The target was an AsnC family transcriptional regulator from an unclassified Mesorhizobium.

Target sequence: MLVEDATISYAELGERVCLSPPAAHERVKRLRRSGAIRGTAVIIDPKAVKKPLLTFVHIDTKGWGKTPELMAVSQYPEVEEIHSVAGDTCLLLKVRTEDTRALEGLLARLYETPGVTSTRSYVVLSTYLERPVQPEITAQWPTPRHMATPLY

Starting minibinder sequence: GPEELEREAVELFAEFTRAGINLRGMRRFERELLREAPDDPEARRILRRQLRRGKHPEILFLRVLNLFLEHGRLRFFRRVFRRFLRRLQQ

Computed backbone of the complex, before any changes:
């Protein structure tokens, strides 16, 4: 059953890029060998796994934010992403929790970590766009208005 | 229902974070909760559990919010909090 779903996916890919299913499959294999494709995954509705509350958590730390103690929060399945962002050794987490009680528990664990000084939570009220990285590149960005009429 | 109450709790937390309330402001809000709760023994019991001093306003607010939610007192919490917010904007 899952194998059949994967085969259907290659057939659909071939239709989009005007390739036969065998040719699309071979192109995907080449992309995997090069490392351009890192894997495949099922896209899951967060409500189906009881994690409807999406929050971005900005963490301020003393010293290095990438301590083993802080990185250990990756053990929680609610933590989907951990990023080091520009600034005073700050981290940004993307988390999905069941509710505000679970979010409280996660924040409490963060504050138990040595070096964490504060958090700022950005609770997502609505998501208007969420998608994987796109391979296309914008061909032309708008020209700044002050350059629209060059003087010679 | 329970989903509506959780949505309301999320909105109240968002209001808190957007307002930028510091620790002094959070402690002032806690005092107003205690002052306003003389007619509700369960709410007073909740607040007595939270007399412990915290250093981080965000988690302190969320902890108190969740306690009131769990004890069926979210509407009382909301009323006091939104009045407190209005006073801060004066």
């Amino acid at each position: 059953m899952l194998v059949e779903d994967a085969t259907i996916s290659y057939a659909e890919l071939g239709e989009r890029v005007c390739l036969s299913p065998p040719a699309a499959h071979e192109r995907v294999k080449r992309l995997r060998r090069s490392g351009a494709i890192r894997g495949t995954a099922v896209i899951i509705d967060p409500k189906a796994v009881k994690k409807p509350l999406l929050t971005f958590v900005h963490i301020d730390t003393k010293g290095w934010g990438k301590t083993p103690e802080l990185m250990a929060v990756s053990q929680y399945p609610e933590v989907e992403e951990i990023h080091s962002v520009a600034g005073d050794t700050c981290l940004l987490l993307k988390v999905r929790t069941e509710d505000t009680r679970a979010l409280e528990g996660l924040l409490a664990r963060l504050y138990e970590t040595p070096g964490v000084t504060s958090t700022r939570s950005y609770v997502v009220l609505s998501t208007y766009l969420e998608r994987p990285v796109q391979p296309e590149i914008t061909a032309q960005w708008p020209t700044p208005r002050h350059m629209a009429t060059p003087l010679y | 229902g329970p989903e509506e109450l959780e949505r309301e709790a999320v909105e109240l937390f968002a209001e808190f974070t957007r307002a930028g309330i510091n620790l002094r402001g959070m402690r002032r809000f806690e005092r107003e909760l205690l002052r306003e709760a003389p007619d509700d023994p369960e709410a007073r019991r909740i607040l007595r559990r939270q007399l412990r001093r915290g250093k981080h306003p965000e988690i302190l607010f969320l902890r108190v919010l969740n306690l009131f939610l769990e004890h069926g007192r979210l509407r009382f919490f909301r009323r006091v909090f939104r009045r407190f917010l209005r006073r801060l904007q004066q």

All structures and binding effects described here were inferred by computation, not measured.

## Variant 1

E70->K reversed the charge of a helix 4 residue that formed a salt bridge with the target's R101. The prediction was that it left binding essentially unchanged, and the starting design remained the parent. K70 only grazed R101, while binder V10 gained contact with target V123. The salt bridge appeared dispensable in this background.

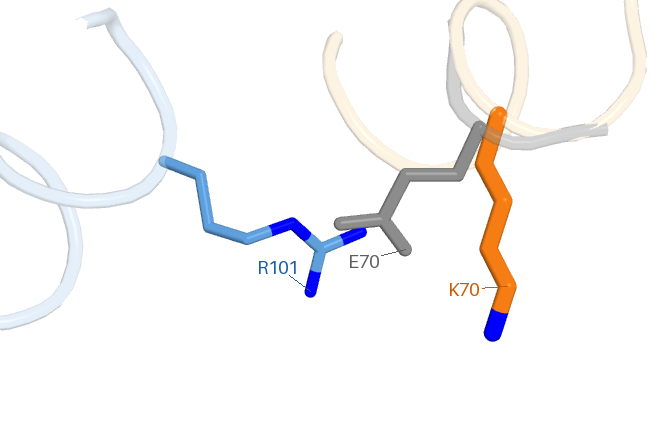
E70->K beside target R101, with the old side chain in gray, the new one in orange and the target in blue. These views use one predicted model apiece and draw its polar contacts as dashes; only those that persist from model to model count as bonds in the text.

## Variant 2

E6->D, A9->V and E58->Y were combined. In helix 1, E6 lay against target D99 and hydrogen-bonded to T100, which A9 brushed. In helix 4, E58 hydrogen-bonded to target T119 and S121 and rested against R120.

The variant showed greatly reduced predicted binding and was discarded. It could not be placed reliably on the target. Disruption of E58's hydrogen bonds was a plausible cause, though the substitutions could not be separated.

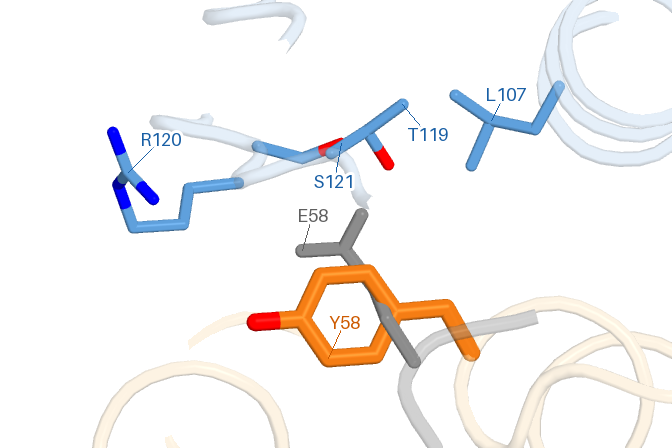
E58->Y with target L107, T119, R120 and S121.

## Variant 3

I59->L altered a helix 4 residue seated against target L107, A108 and Y111. Its modelled effect was to improve binding, and the variant became the parent.

L59 kept the same partners. Binder T17 gained a hydrogen bond from its backbone to target R120, while binder H56 lost one to the backbone of target T117. Leucine, which branches farther from the main chain, may have fitted this hydrophobic patch more comfortably.

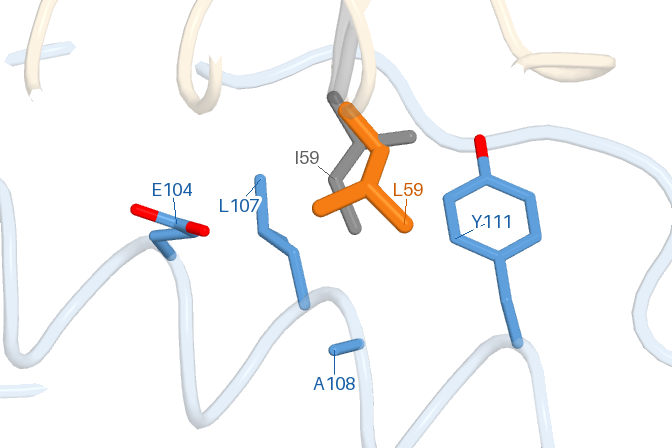
I59->L with target E104, L107, A108 and Y111.

## Variant 4

T17->H was paired with L23->S. T17, in helix 1, hydrogen-bonded to target R120 and the backbone of S121; L23, in helix 2, had no persistent target contact.

The variant was predicted to lose affinity and was dropped. H17 lay against target R120, S121 and Y122 without those hydrogen bonds, and S23 stayed off the interface. The lost bonds may have mattered, although serine could also have disturbed the binder's fold.

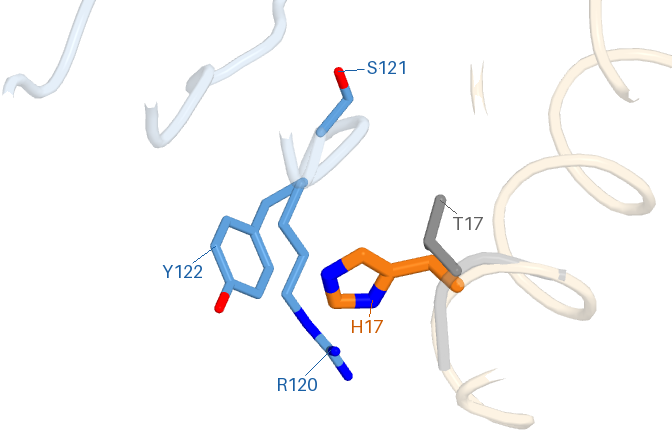
T17->H with target R120, S121 and Y122.

## Variant 5

E58->L and R63->L replaced charged residues in helix 4. E58 hydrogen-bonded to target T119 and S121, and R63 formed a salt bridge with target E104.

Predicted recognition of the target was far poorer than in the parent, which was retained. No dependable binding arrangement emerged. Leucine can supply neither interaction, so either loss, or both, could have been responsible.

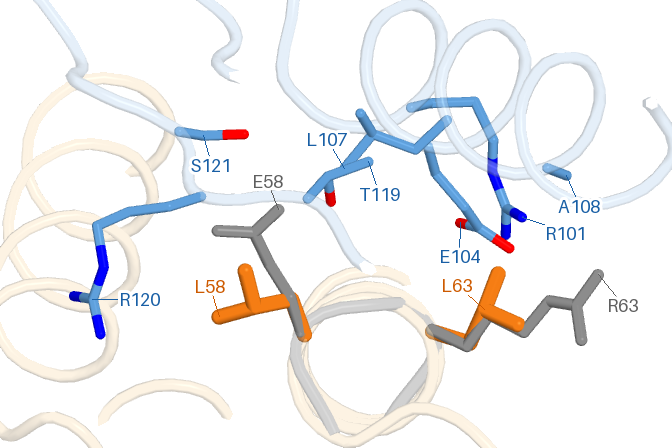
E58->L and R63->L, overlaid on the parent's pose, with target residues including E104, T119 and S121.

## Variant 6

L62->F enlarged a helix 4 residue nestled against target T100, L103 and E104. The calculation suggested that it weakened binding, so the parent stood.

F62 additionally reached target L107, and binder T17 met target Y122. However, binder F13 lost contact with target L103, and T17 lost its backbone hydrogen bond to target R120. The ring probably crowded the site and shifted helix 1.

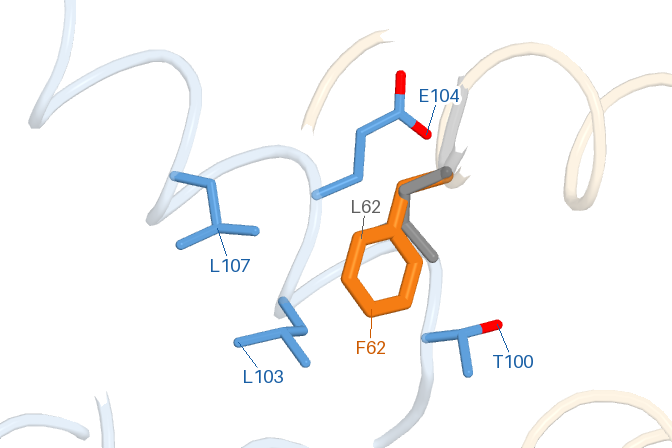
L62->F with target T100, L103, E104 and L107.

## Variant 7

G20->R was combined with R27->K. G20, in a loop, scarcely reached target R120, and R27, in helix 2, made no lasting contact.

The variant showed improved predicted binding, and both substitutions were carried forward. R20 lay against target R120 despite their like charges, binder L62 gained contact with target L107, and K27 remained off the interface. Arginines can stack, so added contact may have outweighed repulsion, but neither substitution was tested alone.

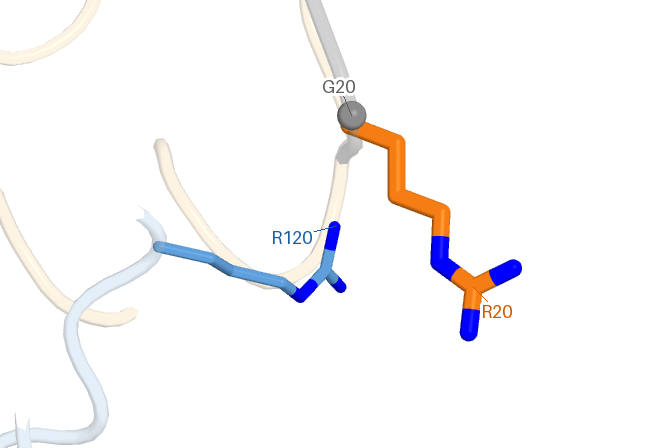
G20->R beside target R120.

## Variant 8

E58->D, N66->M and E70->G all fell in helix 4. E58 hydrogen-bonded to target T119 and S121, N66 did so to target T100 and E104, and E70 paired with target R101.

The computed effect was a large reduction in binding, and the parent was kept. The shorter D58 bonded to target Y111 and T119 but no longer to S121. M66 merely touched target R101, G70 made no stable contact, and binder L62 lost target L103 and L107. The depleted polar network was a likely cause, perhaps compounded by glycine destabilizing the helix.

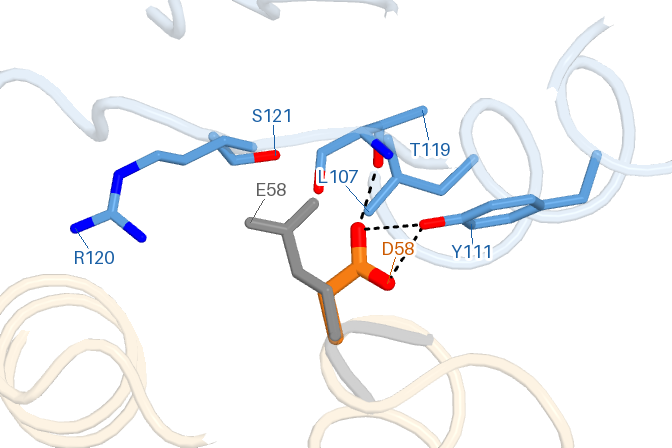
E58->D with target L107, Y111, T119, R120 and S121.

## Variant 9

V10->A trimmed a helix 1 residue that contacted target L53 and V123. The variant was predicted to keep about the same affinity and was not adopted.

A10 only skimmed target L53, T100, V123 and L125, while binder T17 gained a hydrogen bond to the backbone of target S121. Valine's extra bulk seemed to bring little net benefit.

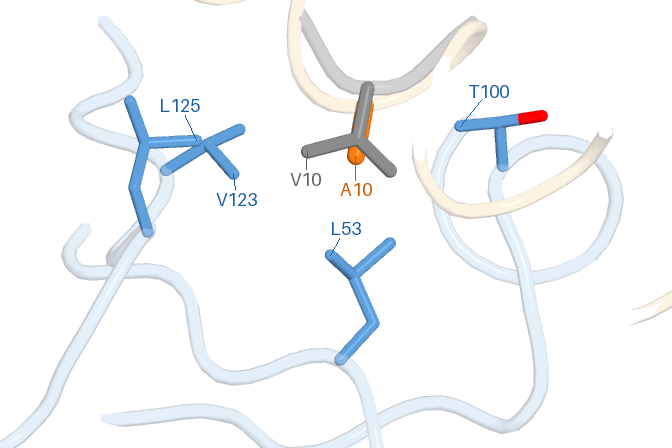
V10->A with target L53, T100, V123 and L125.

## Variant 10

E6->N, V10->A and E70->D shortened side chains in helices 1 and 4. E6 lay against target D99 and hydrogen-bonded to T100, V10 contacted target L53 and V123, and E70 paired with target R101.

Modelled recognition improved over the parent, and this variant replaced it. N6 stayed against target D99 and hydrogen-bonded to R101, A10 contacted L53, and D70 rested against R101 while keeping the salt bridge. Binder A14 reached target V123, binder L65 reached target T100, and binder T17 bonded to the backbone of target S121.

Because V10->A alone had been neutral, the gain probably required one or both of the other substitutions. Removing a negative charge beside target D99 was one plausible contribution.

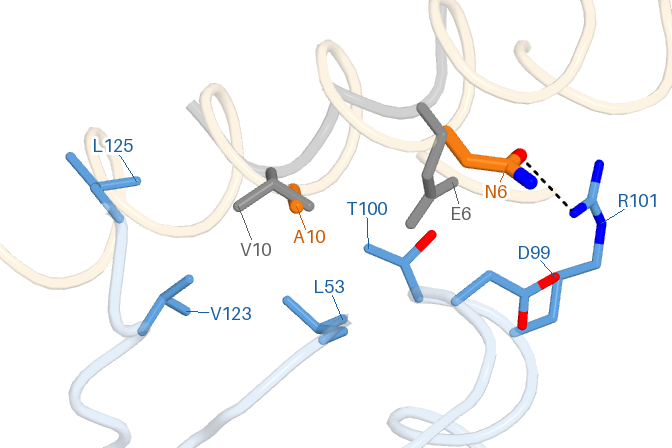
E6->N and V10->A with target L53, D99, T100, R101, V123 and L125.

## Variant 11

I21->V, L69->K and L88->F fell in a loop, helix 4 and helix 5, respectively. Only L69 had a steady target contact, with R101.

The prediction was that binding stayed about the same, and the parent was retained. None of the new residues engaged the target consistently, suggesting that the contact made by L69 was peripheral.

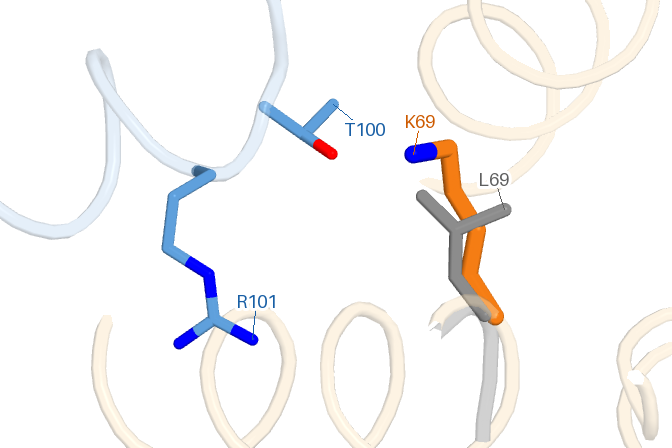
L69->K with target T100 and R101.

## Variant 12

N6->E and L59->I restored starting residues, alongside H56->N in a loop. N6 contacted target D99 and hydrogen-bonded to R101, H56 lay against target Y111, and L59 met target L107, A108 and Y111.

The variant showed sharply reduced predicted binding and was set aside. E6 formed a salt bridge with target R101 but brought negative charge near D99. N56 added a hydrogen bond to target T119, while binder E58 lost its own. I59 kept the same partners, but binder A10 and L62 lost target L53 and L107, respectively. Charge repulsion, competition for T119 and a poorer isoleucine fit could each have contributed.

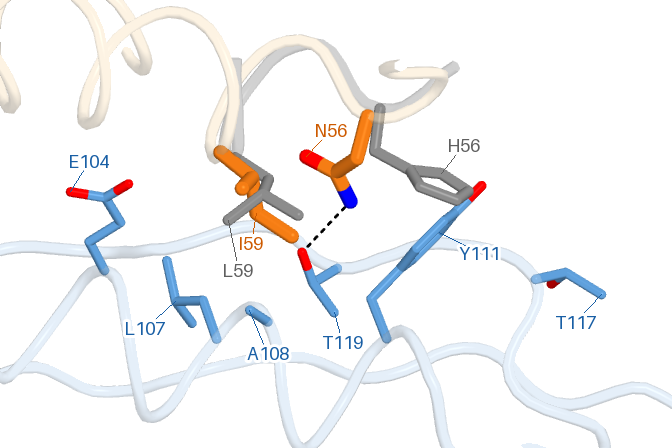
L59->I and H56->N with target residues including L107, A108, Y111 and T119.

## Variant 13

L59->Y, R63->Y and D70->E altered helix 4. L59 occupied the target's L107, A108 and Y111 patch, while R63 and D70 formed salt bridges with target E104 and R101, respectively.

The modelled effect was to reduce binding greatly, so the parent stood. Y59 exchanged target L107 for E104, Y63 touched E104 without a salt bridge, and E70 still paired with R101. Binder L62 and L65 lost target L107 and T100, respectively. The bulky tyrosines may have prevented the helix from seating closely.

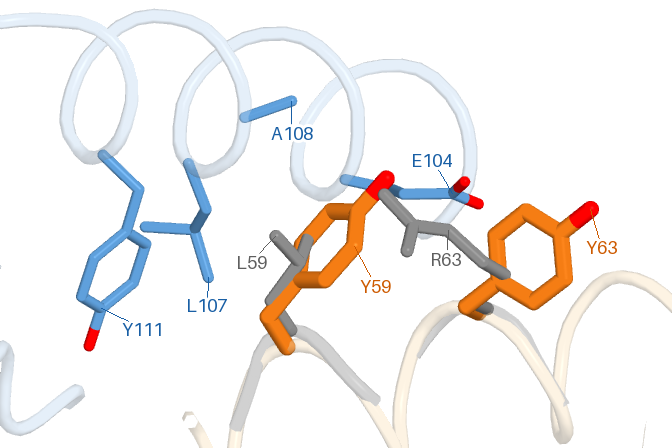
L59->Y and R63->Y with target E104, L107, A108 and Y111.

## Variant 14

L12->F in helix 1 and L67->A in helix 4 changed residues with no sustained target contact. The variant was expected to keep roughly the parent's affinity and was not carried forward. Neither replacement engaged the target, consistent with both positions lying outside the interface.

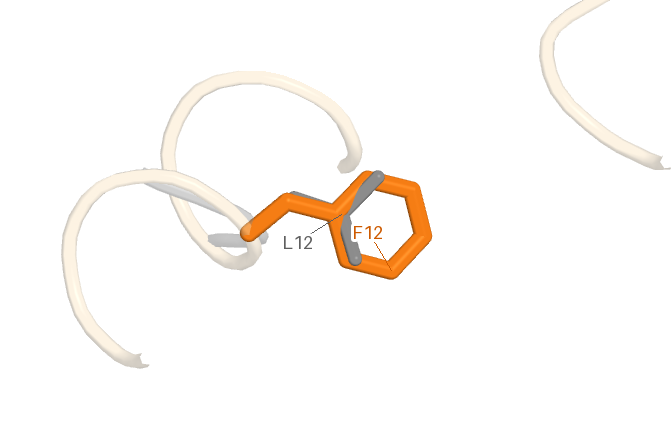
L12->F, with no target residue near enough to be drawn.

## Variant 15

A10->W, R20->D and E58->Y were combined. A10 contacted target L53, R20 lay against target R120, and E58 hydrogen-bonded to target T119 and S121.

Predicted recognition was far poorer than in the parent, which was kept. W10 additionally reached target P52, and D20 formed a salt bridge with R120. Y58 touched target R120 and S121 but made no hydrogen bonds, and binder N6 lost contact with target D99. The new contacts apparently could not offset the loss of glutamate's bonds, though tryptophan's bulk may also have interfered.

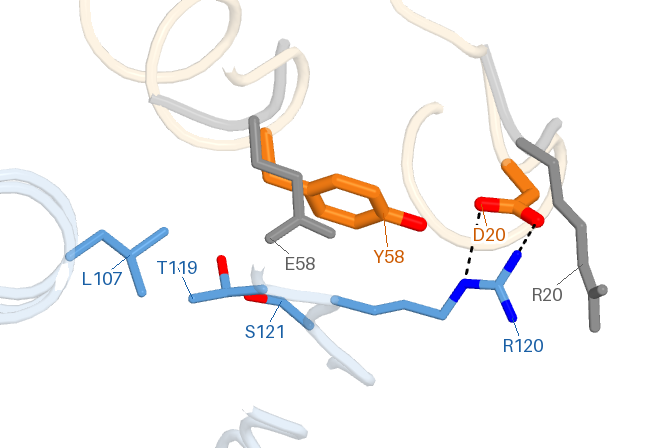
E58->Y and R20->D with target L107, T119, R120 and S121.

## The resulting design

The best design was variant 10, carrying E6->N, V10->A, G20->R, R27->K, I59->L and E70->D. Its interface was modelled with confidence, and its predicted binding was far better than that of the starting design.

Final sequence: GPEELNREAAELFAEFTRARINLRGMKRFERELLREAPDDPEARRILRRQLRRGKHPELLFLRVLNLFLDHGRLRFFRRVFRRFLRRLQQ

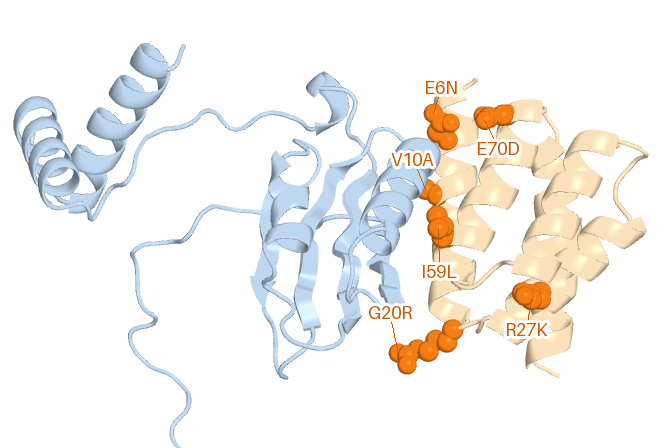
The final complex, with the target in pale blue, the binder in pale orange and side chains differing from the start as orange spheres.

The predictions favored an interface carried by binder helices 4 and 1. Leucines at 59 and 62 suited the target helix spanning T100 to Y111, with F13 reaching target L103 and V123. Around them, the favored polar residues were E58 for target T119 and S121, T17 for the S121 backbone, R63 for target E104, and N66 for target T100 and E104. Every variant replacing E58 fared far worse, although each also carried other substitutions.

At the margins, the predictions favored neutral N6 beside target D99, small A10 against L53, R20 against R120 and D70 against R101, though only as parts of combinations. They argued against aromatic bulk at 62, probably also at 59, and against trading the central hydrogen bonds for hydrophobic contact or a peripheral salt bridge.